Tuning a helical minibinder against a plant kinase domain

The starting design is a 66-residue minibinder that lays two helices against a protein kinase domain-containing protein from Asteraceae.

Target sequence: MEEPQKPKLTPNELFPLWGSSKNQLNPLQSHRIVVERQWQETIDPQKLLLGKVIGRGSFGVVHKGSYDGQTVAVKVLDFGDTKITEASMAFLKEDFIKEVNVWQTLDHPNITKMIGATMSMTKNCRQKNKKTKTESNFCIVCEYVKGGSLRSYLLKNRNKKLPFKTFIRFALDIAKGLSYLHSKKVIHRDVKPENMLIDKQHMTIKHTDFGESIFEPSELLYTTGERGTRGFMAPEVVSRKPYGRKCDVYSFGICLWEIYNCDIAYTYNLDNLTPDIYQEMRPSIPMDCPRSLAHLMERCWDKDPGKRPEMKEVVVQLEAIERYEGCQMTSEELQLGGCFGFGLFRLGRNVYRTPNRCTVRRNSERS

Starting design: MEEIIEELEERIRDLYMQIRKARVQMRVAGKPSPAQRRKLKELRRQLEEAKQAYDAAIKAKERASE

The predicted pose of the binder on its target:
Amino acid sequence: MEEPQKPKLTPNELFPLWGSSKNQLNPLQSHRIVVERQWQETIDPQKLLLGKVIGRGSFGVVHKGSYDGQTVAVKVLDFGDTKITEASMAFLKEDFIKEVNVWQTLDHPNITKMIGATMSMTKNCRQKNKKTKTESNFCIVCEYVKGGSLRSYLLKNRNKKLPFKTFIRFALDIAKGLSYLHSKKVIHRDVKPENMLIDKQHMTIKHTDFGESIFEPSELLYTTGERGTRGFMAPEVVSRKPYGRKCDVYSFGICLWEIYNCDIAYTYNLDNLTPDIYQEMRPSIPMDCPRSLAHLMERCWDKDPGKRPEMKEVVVQLEAIERYEGCQMTSEELQLGGCFGFGLFRLGRNVYRTPNRCTVRRNSERS
Amino acid sequence: MEEIIEELEERIRDLYMQIRKARVQMRVAGKPSPAQRRKLKELRRQLEEAKQAYDAAIKAKERASE
Repeated sequence: MEEPQKPKLTPNELFPLWGSSKNQLNPLQSHRIVVERQWQETIDPQKLLLGKVIGRGSFGVVHKGSYDGQTVAVKVLDFGDTKITEASMAFLKEDFIKEVNVWQTLDHPNITKMIGATMSMTKNCRQKNKKTKTESNFCIVCEYVKGGSLRSYLLKNRNKKLPFKTFIRFALDIAKGLSYLHSKKVIHRDVKPENMLIDKQHMTIKHTDFGESIFEPSELLYTTGERGTRGFMAPEVVSRKPYGRKCDVYSFGICLWEIYNCDIAYTYNLDNLTPDIYQEMRPSIPMDCPRSLAHLMERCWDKDPGKRPEMKEVVVQLEAIERYEGCQMTSEELQLGGCFGFGLFRLGRNVYRTPNRCTVRRNSERS
Repeated sequence: MEEIIEELEERIRDLYMQIRKARVQMRVAGKPSPAQRRKLKELRRQLEEAKQAYDAAIKAKERASE
């Protein structure tokens, strides 16, 4: 019995070698769609001025710049060597178009805003060694976020604990951004502090770098293979199993740990681990971590994606943790005024802390 | 001191570029060979090592300016 349908077609199937489905070239061409027919330039390169390099990443180099008088960041795909095969260039173009298509739909305080993109970057030449090969630069212009990456911030504060107020604010910003992405049917697939920027003007965190992101497929069994960064990648991604948005929840759990500790979750070299070993590894949660937060981390990084909460539930739980720990800090202030002697108050005096549980179920039930 | 930091920045840029090329070559091949997988793994290891060296150099520069 011949299978009549192939998996969802990708732009790669537009290239010279079609699948083995005989005689479907014409119908496939007429139904190949989204990536190619929707590209449009949204930046006028003549209004774009590149300044100093301010960052480097997996996609290329980031410049501070100006677009039409507005300060911007410009992500430039860096080929370095101009000898790129036609096949390789086609995949790089495809990746660029995918990133733009995802990013341009996003508008949220905890997501870096894209202003526009171009594949027709100018004769820019700002380079010292302008032996122009060709200046076919692919650029994404986005808001300039002054403050650097969250990873840099955490490393600068290594061996210190962030004030809980700072920790929970960062955690909430990140969770709200991910909840928004998921509400737009976007899976980030590379959630980690290196891909988060601190906006020092507003003291907020913004997600960035959508090069691994994908629109969530309509069917749950679709997989795209291994994507992301070991240590943050969910076990089902490492094992090349079908996965969905819950892979971002796993990564978020590891991020919570790193932010809470201002430390790296794993000493390096997870690449040698088999999937079976990798799926069991978790960083050690310190004993001073509040139980509600420790429980949330463990739920987020559960081996079973079905047991991980949705990001919108994570936001609700972080808000409850924020309120509970605020009350606990107030109790500690009162403790300074009167030792926890053990007279009789002692059981009654802790009324500020709900006994053992912040039972805050929103009255609107979960969902 | 600044020269070391600048060298590490350029090395990191070069490693990212090599990783990008390796990933694209694996996609062109369709089914990556074991040698291609080993090359990508080694490049990622070198990248993390360079990032750690960079972080250490930045930290040392900050201590020297205190």

Residues belong to the binder unless marked as the target's. On the first helix, Y16 and R20 meet the target loop around S58, while V24 and V28 rest on the target helix spanning A87 to L92. On the second, K51 and D55 form salt bridges with target E194 and R151. All structures and binding changes here come from a prediction model and its scoring of the interface, not from experiments. Each trial edits the baseline, the best design so far.

Problem: What does E48F+E62A, on the second helix, do to the starting design?

Solution: It is predicted to strengthen binding greatly, and both edits enter the baseline. E48 only grazes target R151, whereas F48 lies against target Y268 and N269. A62 gives up a faint contact with target K156. The new aromatic packing is the likely benefit, though the pair shares the credit.

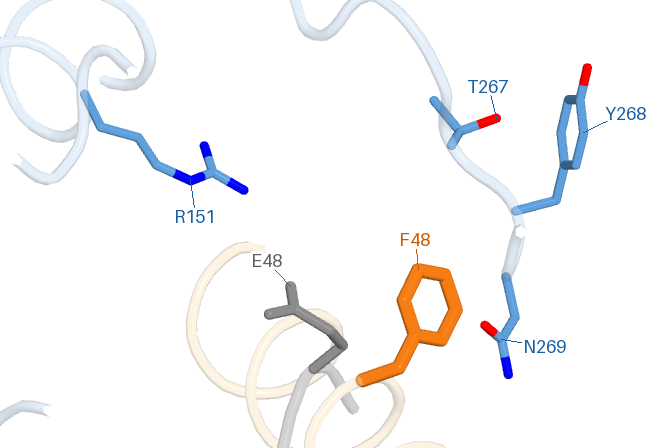
E48F near target R151, Y268 and N269, with the old side chain gray, the new one orange and target residues blue. Only one of the repeated predictions is pictured each time, with dashes for its possible hydrogen bonds; some don't hold up in repeat predictions, and the text doesn't count them.

Problem: How does K59V, on the same helix, fare?

Solution: This edit is expected to enhance affinity and is kept. The lysine has no lasting partner, while valine brushes target L155 and neighboring I58 settles against target K156. A compact nonpolar side chain may help this stretch lie against the target.

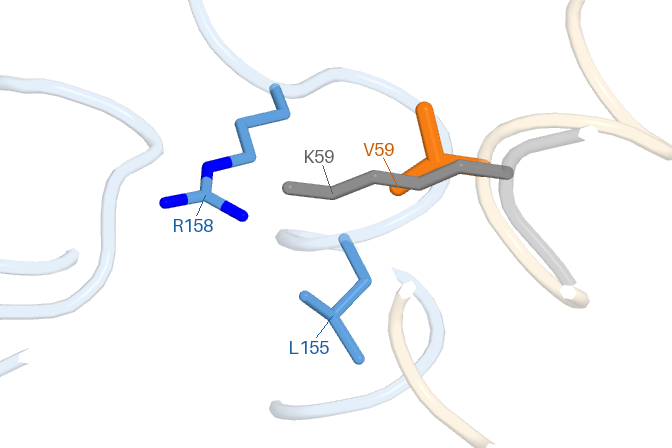
K59V beside target L155 and R158.

Problem: What follows from V28A+F48N, one edit on each helix?

Solution: The variant is expected to be a far weaker binder, so the baseline stands. A28 keeps target F91 but loses A87. N48 leaves target Y268 and N269 and only skims D271. Thinning two nonpolar contacts at once probably explains the large drop.

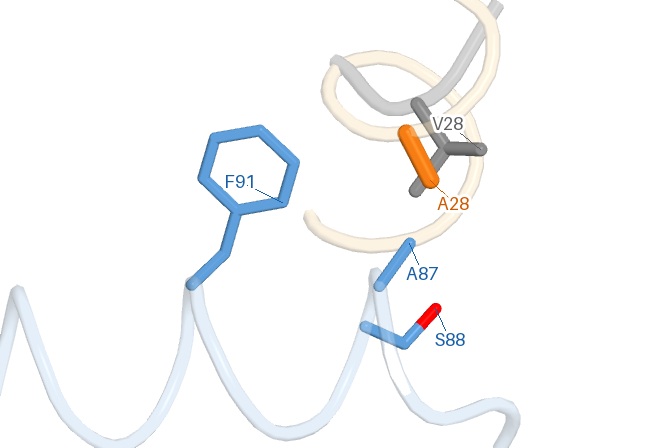
V28A beside target A87, S88 and F91.

Problem: How does R13K+V28F, on the first helix, compare?

Solution: It is inferior by the score and is set aside. K13 still leans on target R56 but loses arginine's other contacts, including packing with target V61 and a salt bridge to D78. F28 reaches the same residues as valine, so its bulk adds no partner. Either edit could be responsible.

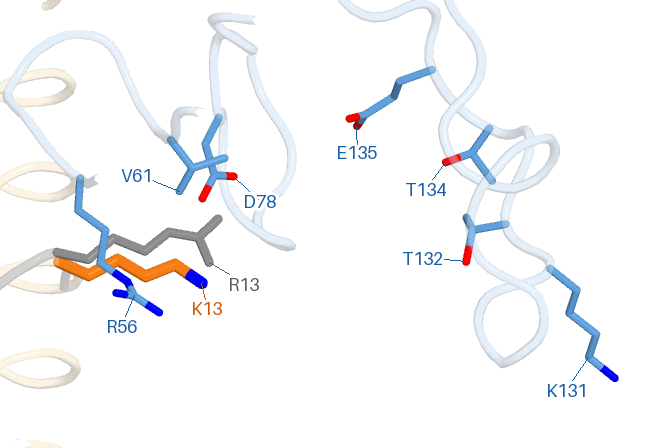
R13K among target R56, V61, D78, K131 and T134.

Problem: What happens with R13Q+R23M, also on the first helix?

Solution: Predicted binding is about unchanged, and the baseline stays. Q13 trades the bridge to target D78 for hydrogen bonds to the target backbone at G57 and G60. M23 removes a positive charge near target R227. Gains and losses may cancel.

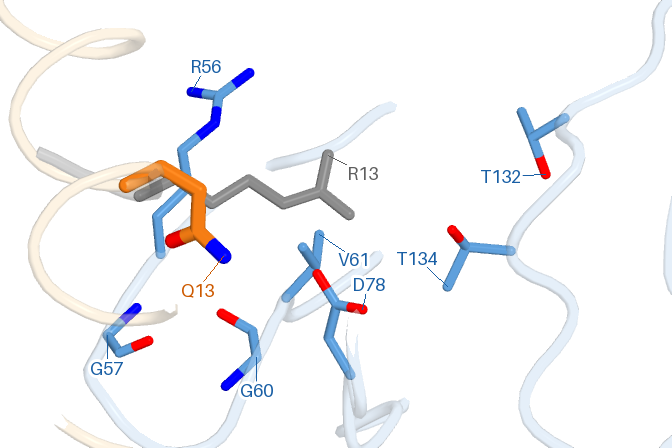
R13Q among target R56, G57, G60 and D78.

Problem: What is the effect of E9R+E66F, toward opposite ends of the chain?

Solution: The pair is computed to be unfavorable and is dropped. R9 replaces a salt bridge to target R56 with a meeting of like charges. F66, at the binder's tail, gives up a salt bridge to target K160. Losing charge pairing at either site is a plausible cost.

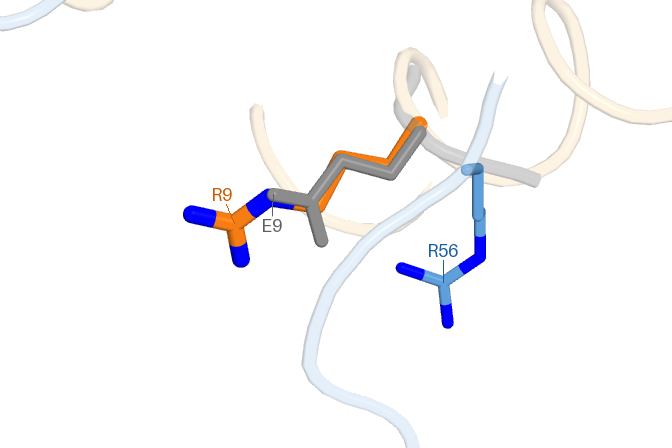
E9R beside target R56.

Problem: Where does R13F+R23K rank?

Solution: It is superior by the score and becomes the baseline. F13 packs against target R56, G60 and V61, while K23 has no regular partner and avoids arginine's closeness to target R227. A flat ring may suit the backbone exposed at glycine, making up for the lost polar contacts.

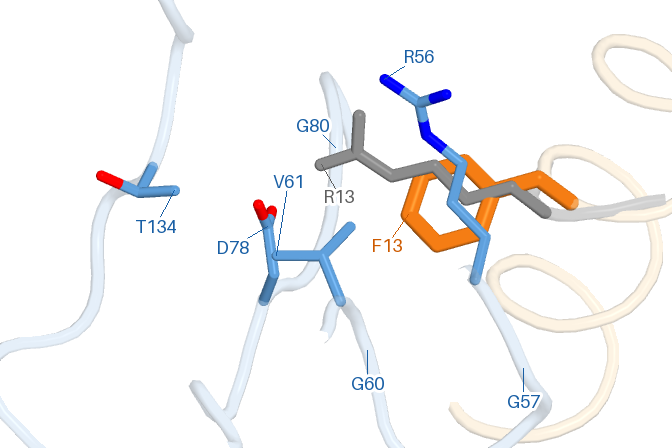
R13F among target R56, G60, V61 and D78.

Problem: What does M17F+V28A do along the first helix?

Solution: These edits are expected to reduce affinity, and neither is kept. F17 retains target F79 but loses S58, and A28 no longer reaches target S88. Flexible methionine and branched valine may fill these spaces better, although their effects are not separated.

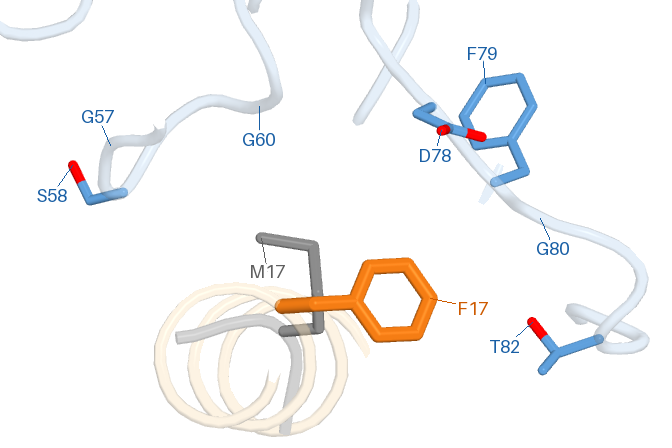
M17F near target S58, F79 and G80.

Problem: What if K23R alone restores the original arginine?

Solution: Expected affinity holds about level, and K23 stays. Neither side chain makes a persistent target contact here. This points to F13 as the source of the predicted gain from R13F+R23K.

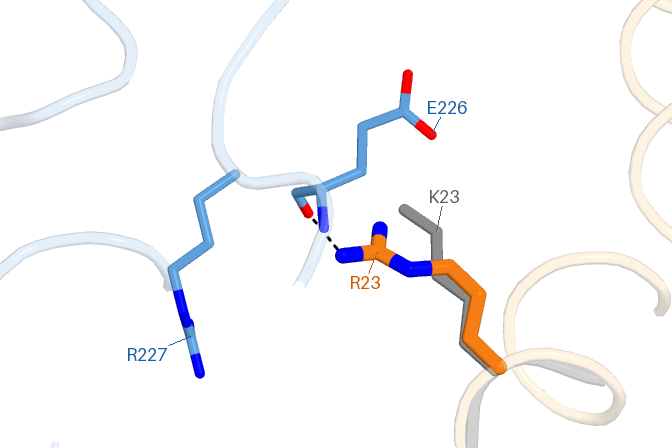
K23R near target E226 and R227.

Problem: How does I58M+V59A, late in the second helix, turn out?

Solution: It is predicted to weaken binding and is discarded. In the baseline, I58 and V59 both press on target L155, and V59 also meets target R158. Neither replacement holds a contact, suggesting that this small nonpolar patch matters.

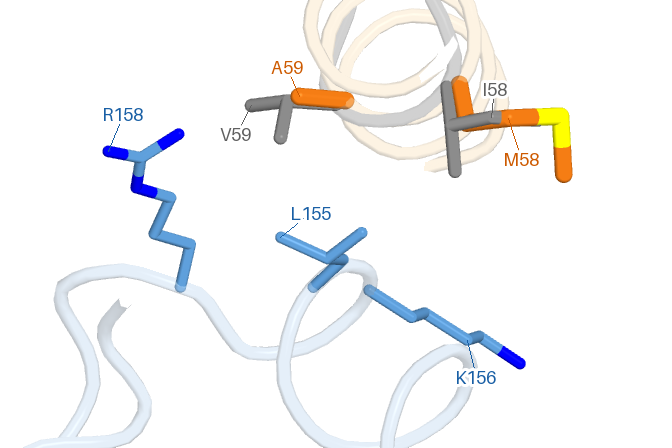
I58M+V59A beside target L155, K156 and R158.

Problem: What comes of putting polar residues on that helix with F48N+V59E?

Solution: A weaker binder is expected, leaving the baseline in place. N48 touches target Y268 and hydrogen-bonds to its backbone, but loses N269. E59 keeps target L155 and forms a salt bridge with R158. The new polar bonds apparently do not repay the lost nonpolar surface, perhaps because polar groups must shed water to pair.

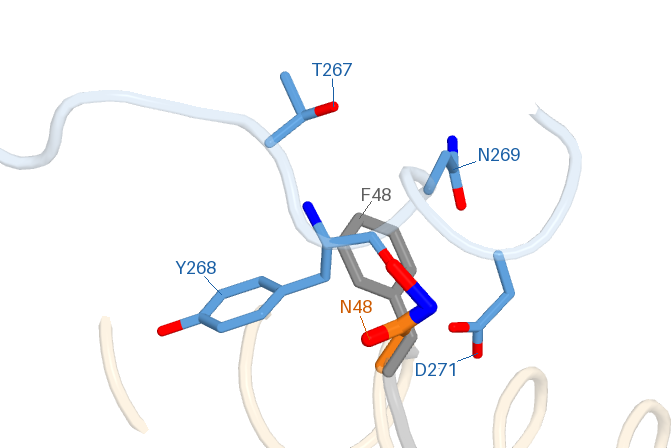
F48N near target Y268, N269 and D271.

Problem: How does Y16S+V59M, spanning both helices, compare?

Solution: The combination is computed to be unfavorable and is not adopted. S16 keeps target S58 but loses G57 and the hydrogen bond to E194. M59 retains valine's partners. Removing the tyrosine is therefore the likelier cause, though it is not tested alone.

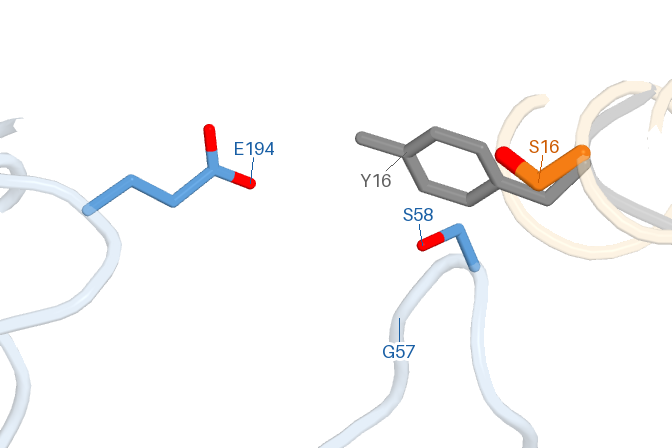
Y16S beside target G57, S58 and E194.

Problem: What does R44L+F48N do on the second helix?

Solution: Affinity is expected to fall, so both edits are left behind. Position 44 only grazes target D271 with either side chain, while N48 has just a glancing hold on target Y268 and N269. The contacts suggest that the missing ring is the cost.

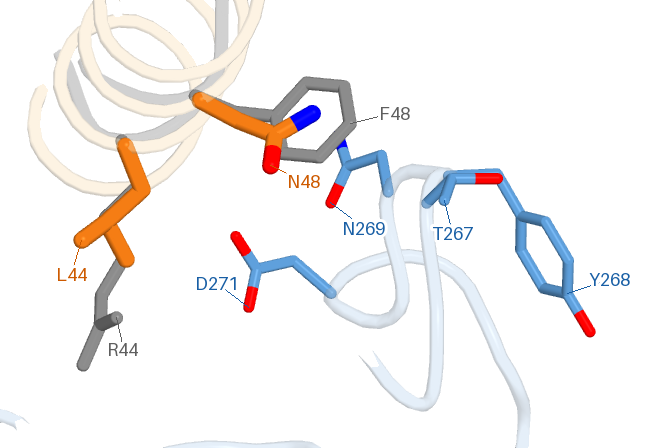
R44L+F48N near target Y268, N269 and D271.

Problem: What happens with F48Q alone?

Solution: It is predicted to weaken binding, and F48 remains. Glutamine reaches target N269 but loses Y268. This single edit shows that position 48 matters to the prediction, probably because an aromatic ring covers the target tyrosine better than an amide does.

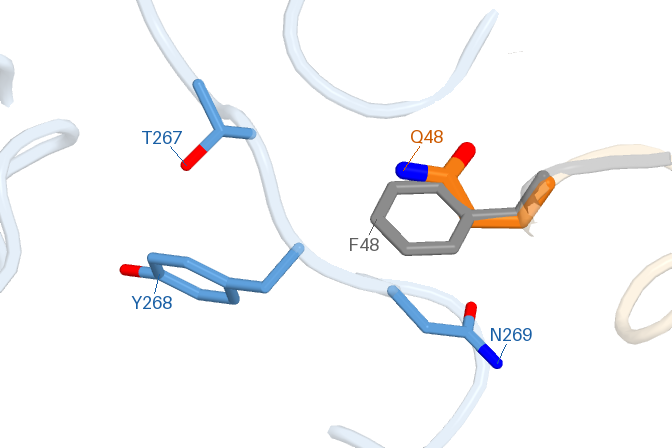
F48Q beside target T267, Y268 and N269.

The best design overall carries R13F+R23K+E48F+K59V+E62A. It is expected to be a far stronger binder than the start, and its interface is modelled with confidence.

Final design: MEEIIEELEERIFDLYMQIRKAKVQMRVAGKPSPAQRRKLKELRRQLFEAKQAYDAAIVAKARASE

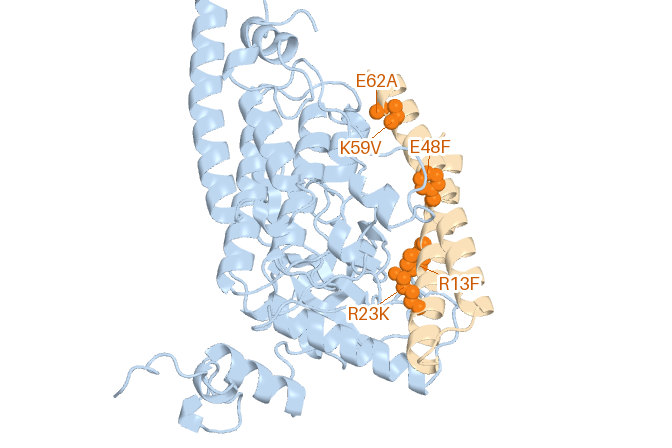
The final complex, with the target pale blue, the binder pale orange and side chains that differ from the start as orange spheres.

For this target, the predictions favor an aromatic ring on each helix: F13 against target R56, G60 and V61, and F48 against target Y268 and N269. They also favor branched nonpolar residues at 58 and 59 beside target L155. On the evidence of paired edits, they prefer keeping Y16 and M17 at the target's S58 loop and V28 near target F91.

The modelled interface also rests on residues never varied here: R20 bonds to the target backbone, V24 supplies nonpolar packing, and R27, K51 and D55 pair with target D95, E194 and R151. Position 23 appears tolerant. The predictions argue against polar residues at 48, shrinking 16, 28 or 59, and replacing both glutamates at 9 and 66, near target R56 and K160.